# Fitting a nanobody to a pentapeptide repeat protein

How does a binder cover an oily patch without stranding the polar groups around it? That is the problem posed by this bacterial pentapeptide repeat-containing protein, whose loops place methionines and leucines beside amides and charged side chains.

The target sequence: MEKMRLDGANLQRANFSYAIMQLVNLKGADLMLANLEGAHMHAANLQEANLMLANMQKINLLDADLSGANLQGANLSGAILIKAKFDGATWTDGRICAPGSIGKCL

The starting nanobody: QVQLVESGGGLVQAGDSLRLSCAASGLTSDDWLMGWFRQAPGREREFVASIDWSGRPTYGTDSVKGRFAISRDNAKNTMYLQMNSLKPEDTAVYYCAAVNERLGRRGRLYWGQGTQVTVSS

This is the structural model for those sequences.
């Protein structure tokens, strides 16, 4: 699935655990309740994605773009967030991440 | 307005069963997903199970799969979690959650106040 275009796709409850998904285009995709545990998503485009309640344990989001994504209830335990963009995202607790949220939600 | 009220928690012994209930109000359409989450002291909140309007369940981990069963009664706007063969590691506050699936990323996640389950060895 590396470099695949899946923008806007309905992927609710999909199982992508430990999948190789580097550079994937998931802009605006619906990933509610998806299993992304351990997925390799270096530089993936997750802008405006619906990630509510997703299992994102141990996910690799190095350099990924999650600007405007909804992460309410998602589990990010053990995630690699280095250089990940979270501007305007709704964080796991419901707060909105400030501009300049790189690697963390400000 | 959406309100979720959990009940059925308590103190039990390892091997016992419990049934949790979540009474919902304000879910006025067939687009609502409901689910159970749990949080043990010092740990992050963890997904247990969810169920959509049609009754399709999703379970979190293999450790609960086969021991827990989620169900819902749409006429009563109530969701249930049957928990069998309980283990001390199931000790947690259990939270009911709901989200309107039609709204996509614009949806709001609603939470109940939680019900305590304590499993002694």
């Amino acid at each position: 699935m590396e470099k695949m275009r899946l923008d806007g796709a309905n992927l609710q409850r999909a199982n992508f655990s430990y999948a190789i998904m580097q550079l994937v285009n998931l802009k605006g995709a619906d990933l509610m309740l998806a299993n992304l545990e351990g997925a390799h998503m270096h530089a993936a485009n997750l802008q405006e994605a619906n990630l509510m309640l997703a299992n994102m344990q141990k996910i690799n989001l190095l350099d990924a773009d999650l600007s405007g994504a909804n992460l309410q209830g998602a589990n990010l335990s053990g995630a690699i967030l280095i250089k990940a963009k979270f501007d305007g995202a709704t964080w796991t607790d419901g707060r909105i991440c400030a501009p300049g949220s790189i690697g963390k939600c400000l | 307005q959406v309100q979720l009220v959990e009940s059925g928690g308590g103190l039990v012994q390892a091997g016992d069963s419990l049934r949790l209930s979540c009474a919902a109000s304000g879910l006025t359409s067939d687009d609502w997903l409901m689910g159970w989450f749990r949080q043990a002291p010092g740990r992050e909140r963890e997904f247990v199970a969810s169920i959509d309007w049609s009754g399709r369940p999703t379970y979190g981990t293999d450790s609960v799969k086969g021991r827990f069963a989620i169900s819902r009664d749409n006429a009563k706007n109530t969701m249930y979690l049957q928990m069998n063969s309980l283990k001390p590691e199931d000790t947690a506050v259990y939270y009911c959650a709901a989200v309107n699936e039609r709204l996509g990323r614009r949806g709001r996640l609603y939470w109940g106040q939680g019900t305590q389950v304590t499993v002694s060895s």

All structures and effects on binding here are computed, and none has been checked by experiment. Residues are numbered sequentially along each chain, not by an antibody scheme. Each round makes one or two swaps in the reference, the best nanobody so far.

## CDR3 and CDR2 side chains

Problem 1: What happens with V99->S in the binder's CDR3 loop?

Solution: The variant is predicted to bind much more weakly. V99 rests against target M32 and M52, whereas the serine version has no reliable docked position. A small hydroxyl group is probably a poor partner for two greasy methionines, and valine stays.

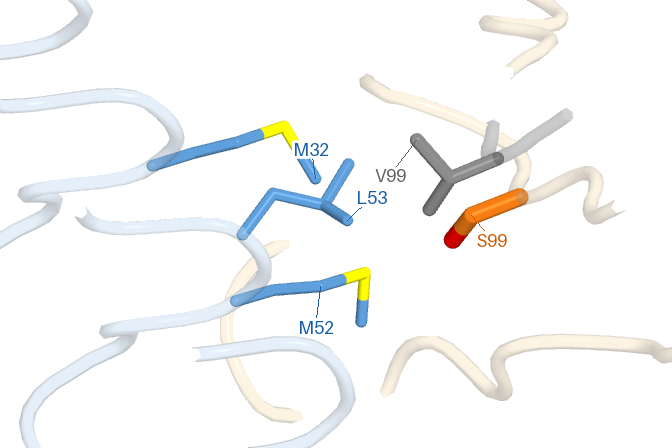
V99->S beside target M32, M52 and L53, with the old side chain gray, the new one orange and target residues blue. In every panel, a dashed line is a polar contact in that particular model; the description keeps to bonds found in a majority of the models.

Problem 2: How does L109->N, further along CDR3, fare?

Solution: The modelled interface deteriorates sharply. L109 touches target L53 and Q72, and its backbone hydrogen bonds to that glutamine. With asparagine, the binder's placement becomes uncertain. The two side chains are similar in size, which suggests polarity is the trouble.

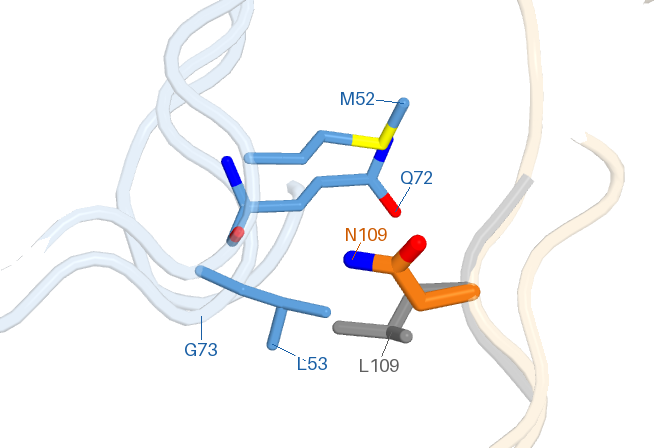
L109->N overlaid on the reference pose, near target M52, L53, Q72 and G73.

Problem 3: What does R56->K do in CDR2?

Solution: Predicted binding is about the same. R56 sits near target R13, positive beside positive, while lysine keeps the charge but makes no lasting contact. The starting design remains the reference.

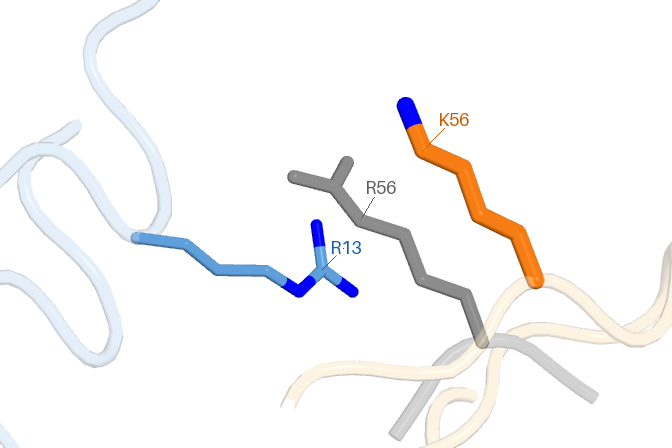
R56->K beside target R13.

Problem 4: What comes of L109->P in CDR3?

Solution: This variant is predicted to bind more tightly and becomes the reference. Proline still lies against target L53 and Q72, although the backbone hydrogen bond disappears. Elsewhere, binder L33 meets target R13, binder D52 forms a salt bridge with it, and binder V99 reaches target L53. Unlike asparagine, the ring preserves a nonpolar surface, and it may also steady the loop.

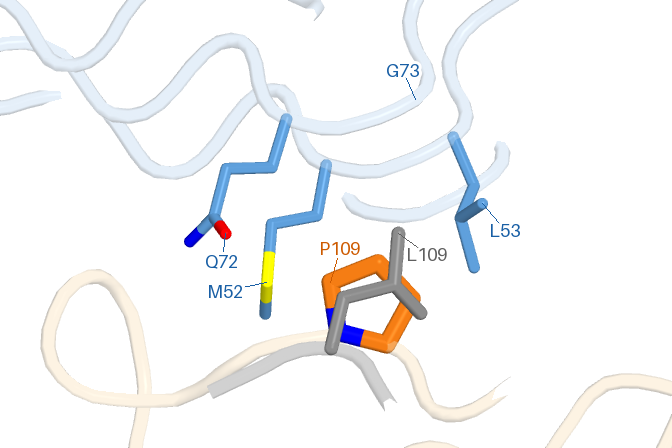
L109->P among target M52, L53, Q72 and G73.

Problem 5: What follows from reversing a CDR3 charge with E101->R?

Solution: The modelled interface improves, and the swap is kept. E101 pairs with target R13 in the starting design, but in the current reference it only makes a backbone hydrogen bond to target Q12, which arginine retains. Target R13 gains a hydrogen bond from binder S50 and closer packing with binder D52. Removing the glutamate may free it to engage CDR2.

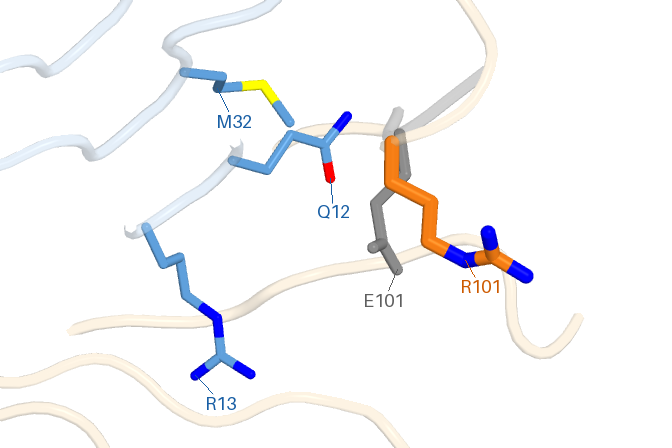
E101->R near target Q12, R13 and M32.

## CDR2 opposite target R13

Problem 6: How does the design respond to D52->Y?

Solution: It is predicted to bind much worse. Aspartate both touches target R13 and pairs with its charge. Tyrosine keeps the touch and adds a hydrogen bond to target Q12, but these apparently cannot replace the salt bridge.

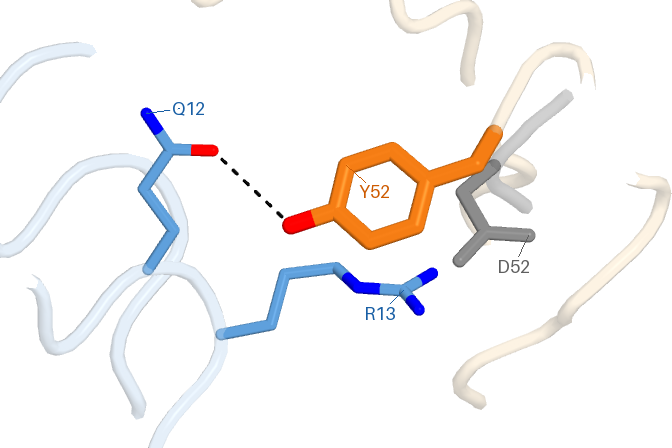
D52->Y beside target Q12 and R13.

Problem 7: And what about D52->N?

Solution: Predicted binding is again much weaker. Asparagine has nearly aspartate's shape, yet only grazes target R13, and binder V99 loses target M52. With both neutral replacements faring badly, the negative charge seems to be what matters. D52 stays.

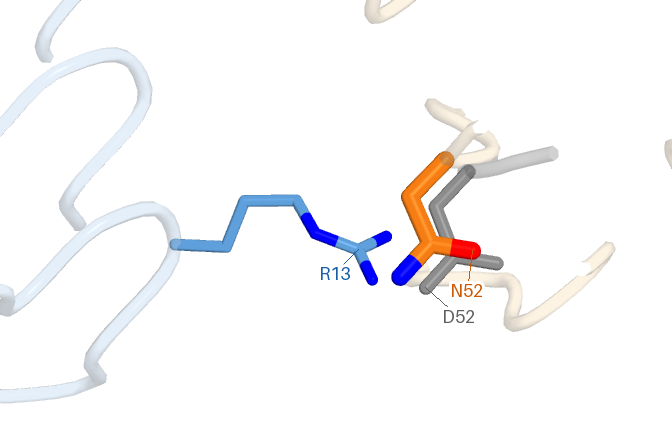
D52->N beside target R13.

## Both loops across the target face

Problem 8: What is the effect of G104->V in CDR3?

Solution: The variant is predicted to bind worse. Valine keeps glycine's backbone hydrogen bond to target N50 and adds packing against target D30 and N50. However, neighboring binder R105 loses its contact with target N50 and its backbone bond to target N70, which may outweigh the gain.

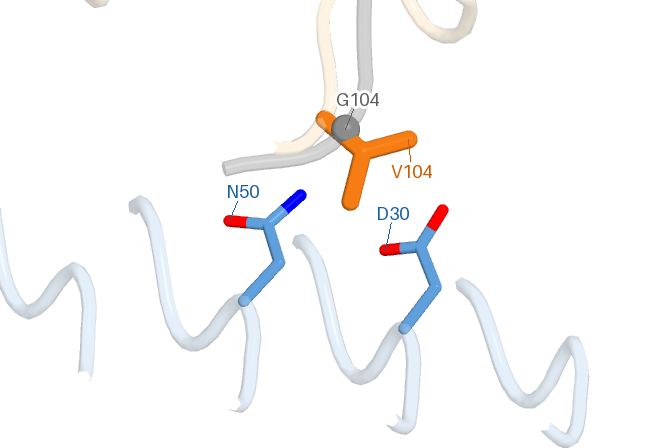
G104->V near target D30 and N50.

Problem 9: How do N100->I and R105->G fare together in CDR3?

Solution: The modelled interface deteriorates greatly, leaving no dependable arrangement of the complex. In the reference, N100 only brushes target M32. R105 lies along target E48 and N50, hydrogen bonds to the backbone of that glutamate, and bonds to target N70 through its own backbone. The arginine has more to lose, but this round cannot separate the swaps.

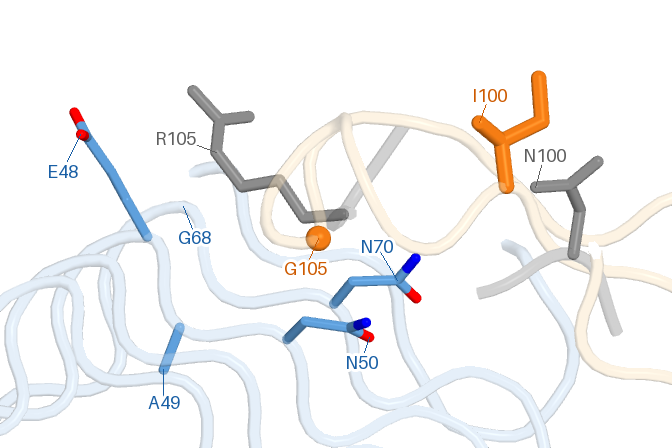
R105->G and N100->I, with target E48, A49, N50, G68 and N70.

Problem 10: What happens when S50->G in CDR2 accompanies P109->H in CDR3?

Solution: This pair is predicted to bind much more weakly, with no clear docking geometry. Glycine removes a side chain that hydrogen bonds to target R13 and touches target L53's fellow leucine, L33. Histidine puts a larger, more polar ring where proline meets target L53 and Q72. Either swap could be responsible.

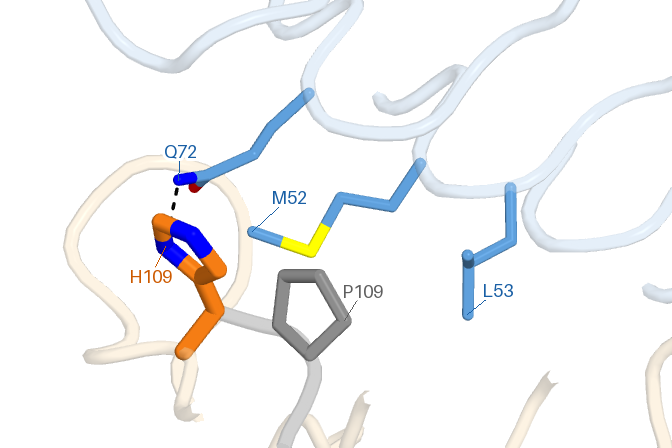
P109->H near target M52, L53 and Q72.

Problem 11: What do V99->P and G107->A do in CDR3?

Solution: Predicted binding is far worse. Proline keeps target M32 and L53 but trades target M52 for L33, while position 107 adds a backbone bond to target Q72 alongside N70. Despite other new contacts, binder R101, G104 and R105 lose their hydrogen bonds to target Q12, N50 and E48, respectively. Both swaps restrict the backbone, so a reshaped loop is a plausible cause.

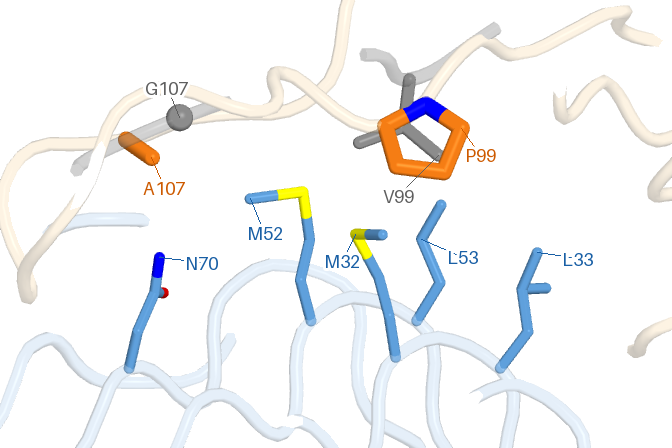
V99->P and G107->A, with target M32, L33, M52, L53 and N70.

Problem 12: What does R105->G do alone?

Solution: The design is predicted to bind much more weakly, and its position on the target cannot be trusted. Glycine lacks the long side chain that spans target E48 and N50, and its flexibility may also undermine the backbone bond to target N70.

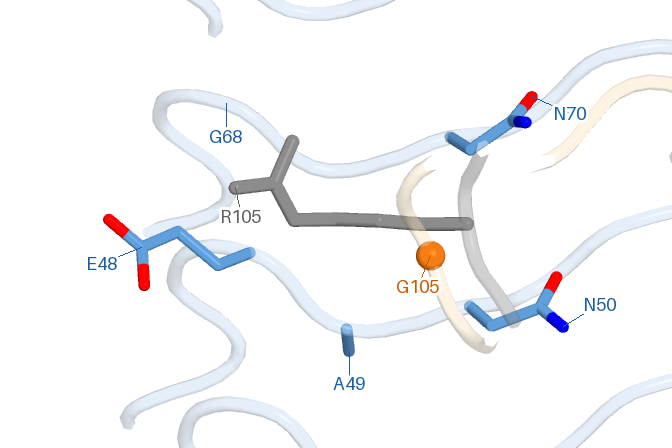
R105->G near target E48, A49, N50, G68 and N70.

Problem 13: How does N100->V in CDR3 turn out?

Solution: The modelled interface deteriorates markedly. Asparagine hardly reaches target M32 and valine has no stable contact, so direct contacts explain little. On either side, though, binder V99 loses target L53 and binder R101 loses its backbone bond to target Q12, resting against it instead. N100 may help shape the loop.

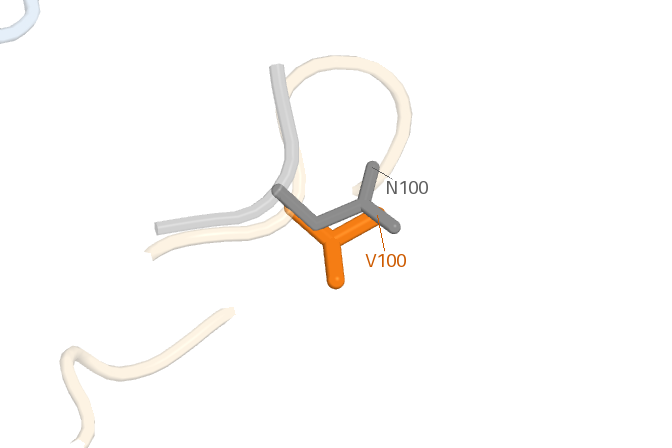
The N100->V swap in the binder.

Problem 14: What results from T58->L in CDR2 with R108->G in CDR3?

Solution: The variant is predicted to bind much worse. Position 58 still meets target R13, and position 108 still skims target M52 and Q72. New links form to target S77 and D30, but binder R45, R101 and G104 lose backbone bonds to target N75, Q12 and N50. The cost looks indirect and cannot be assigned to either swap.

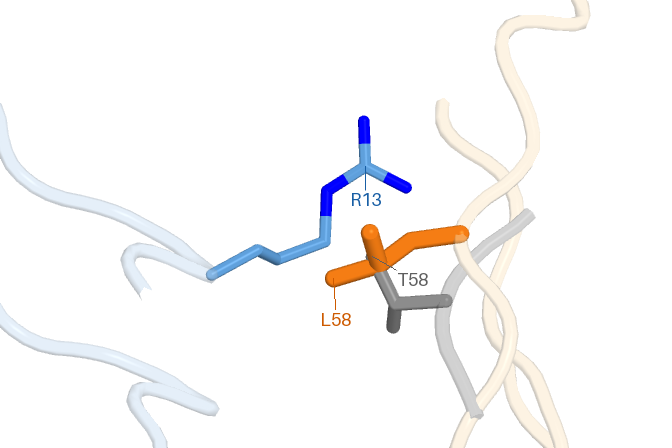
T58->L beside target R13.

Problem 15: Where does G104->A in CDR3 lead?

Solution: To weaker predicted binding. The backbone bond to target N50 survives, and the only new feature is binder R56 approaching the similarly charged target R13. That offers no clear local explanation. Since valine also does worse, the loop may need a conformation that comes most easily to glycine.

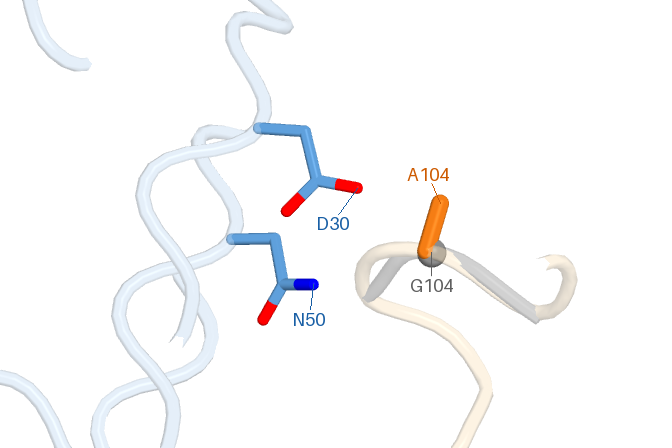
G104->A near target D30 and N50.

## CDR2 and its target neighbors

Problem 16: How do R56->K and P57->Y behave together?

Solution: The modelled interface deteriorates substantially. The backbone bond to target R13 passes from position 56 to 57, where proline makes little contact. Hydrogen bonds appear to target S77 and N35, but binder F47 loses its packing against target L33, as does binder D52 against target R13. Lysine's earlier neutral result casts suspicion on tyrosine, though that comparison uses a different reference.

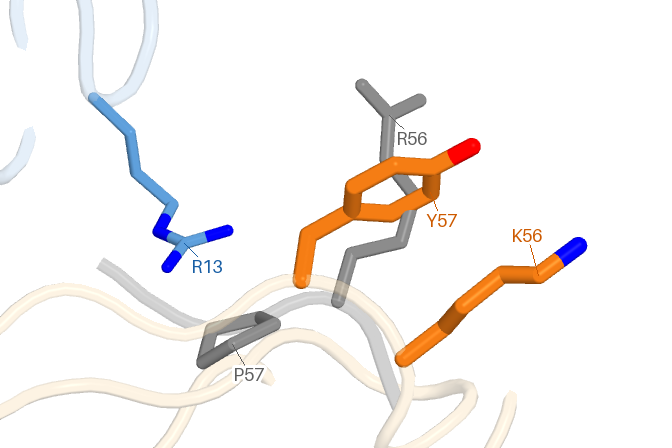
P57->Y and R56->K beside target R13.

Problem 17: What happens with S50->D and R56->L?

Solution: The pair is predicted to bind better, and both swaps are kept. Aspartate turns serine's hydrogen bond with target R13 into a salt bridge while still touching target L33. Leucine keeps the backbone bond to target R13 and removes a positive charge. Binder R101 gains a hydrogen bond to target Q12 but nears target R13, and binder F37 loses target L33. A more negative CDR2 probably suits the target's arginine, although neither swap is tested alone.

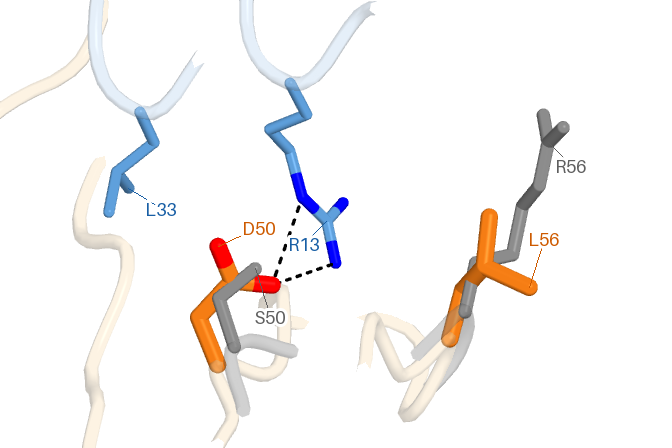
S50->D and R56->L, with target R13 and L33.

## What this target wants

The best design carries S50->D, R56->L, E101->R and L109->P, and is predicted to bind much more tightly than the start.

Its sequence: QVQLVESGGGLVQAGDSLRLSCAASGLTSDDWLMGWFRQAPGREREFVADIDWSGLPTYGTDSVKGRFAISRDNAKNTMYLQMNSLKPEDTAVYYCAAVNRRLGRRGRPYWGQGTQVTVSS

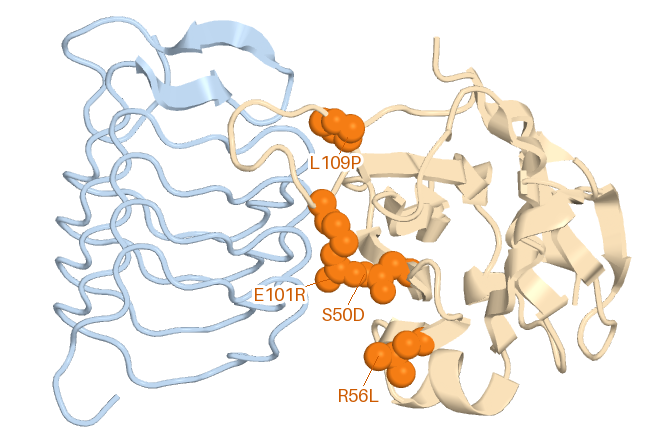
The final complex, with the target pale blue, the binder pale orange and side chains that differ from the start as orange spheres.

The predictions favor nonpolar cover for target M32, L33, M52 and L53, supplied by compact V99 and P109 in the binder alongside its framework aromatics F37, F47 and W111. Around target R13 they favor acidic binder side chains: D52 most clearly, and D50 in combination with a neutral L56.

Along target E48, N50 and N70, they favor the binder's long R105 and backbone hydrogen bonds from its CDR3, with G104 and N100 left in place. They argue against small polar replacements at binder positions 99 and 109, neutralizing position 52, adding a side chain at 104, and gaining new contacts at the expense of the loop's existing hydrogen bonds.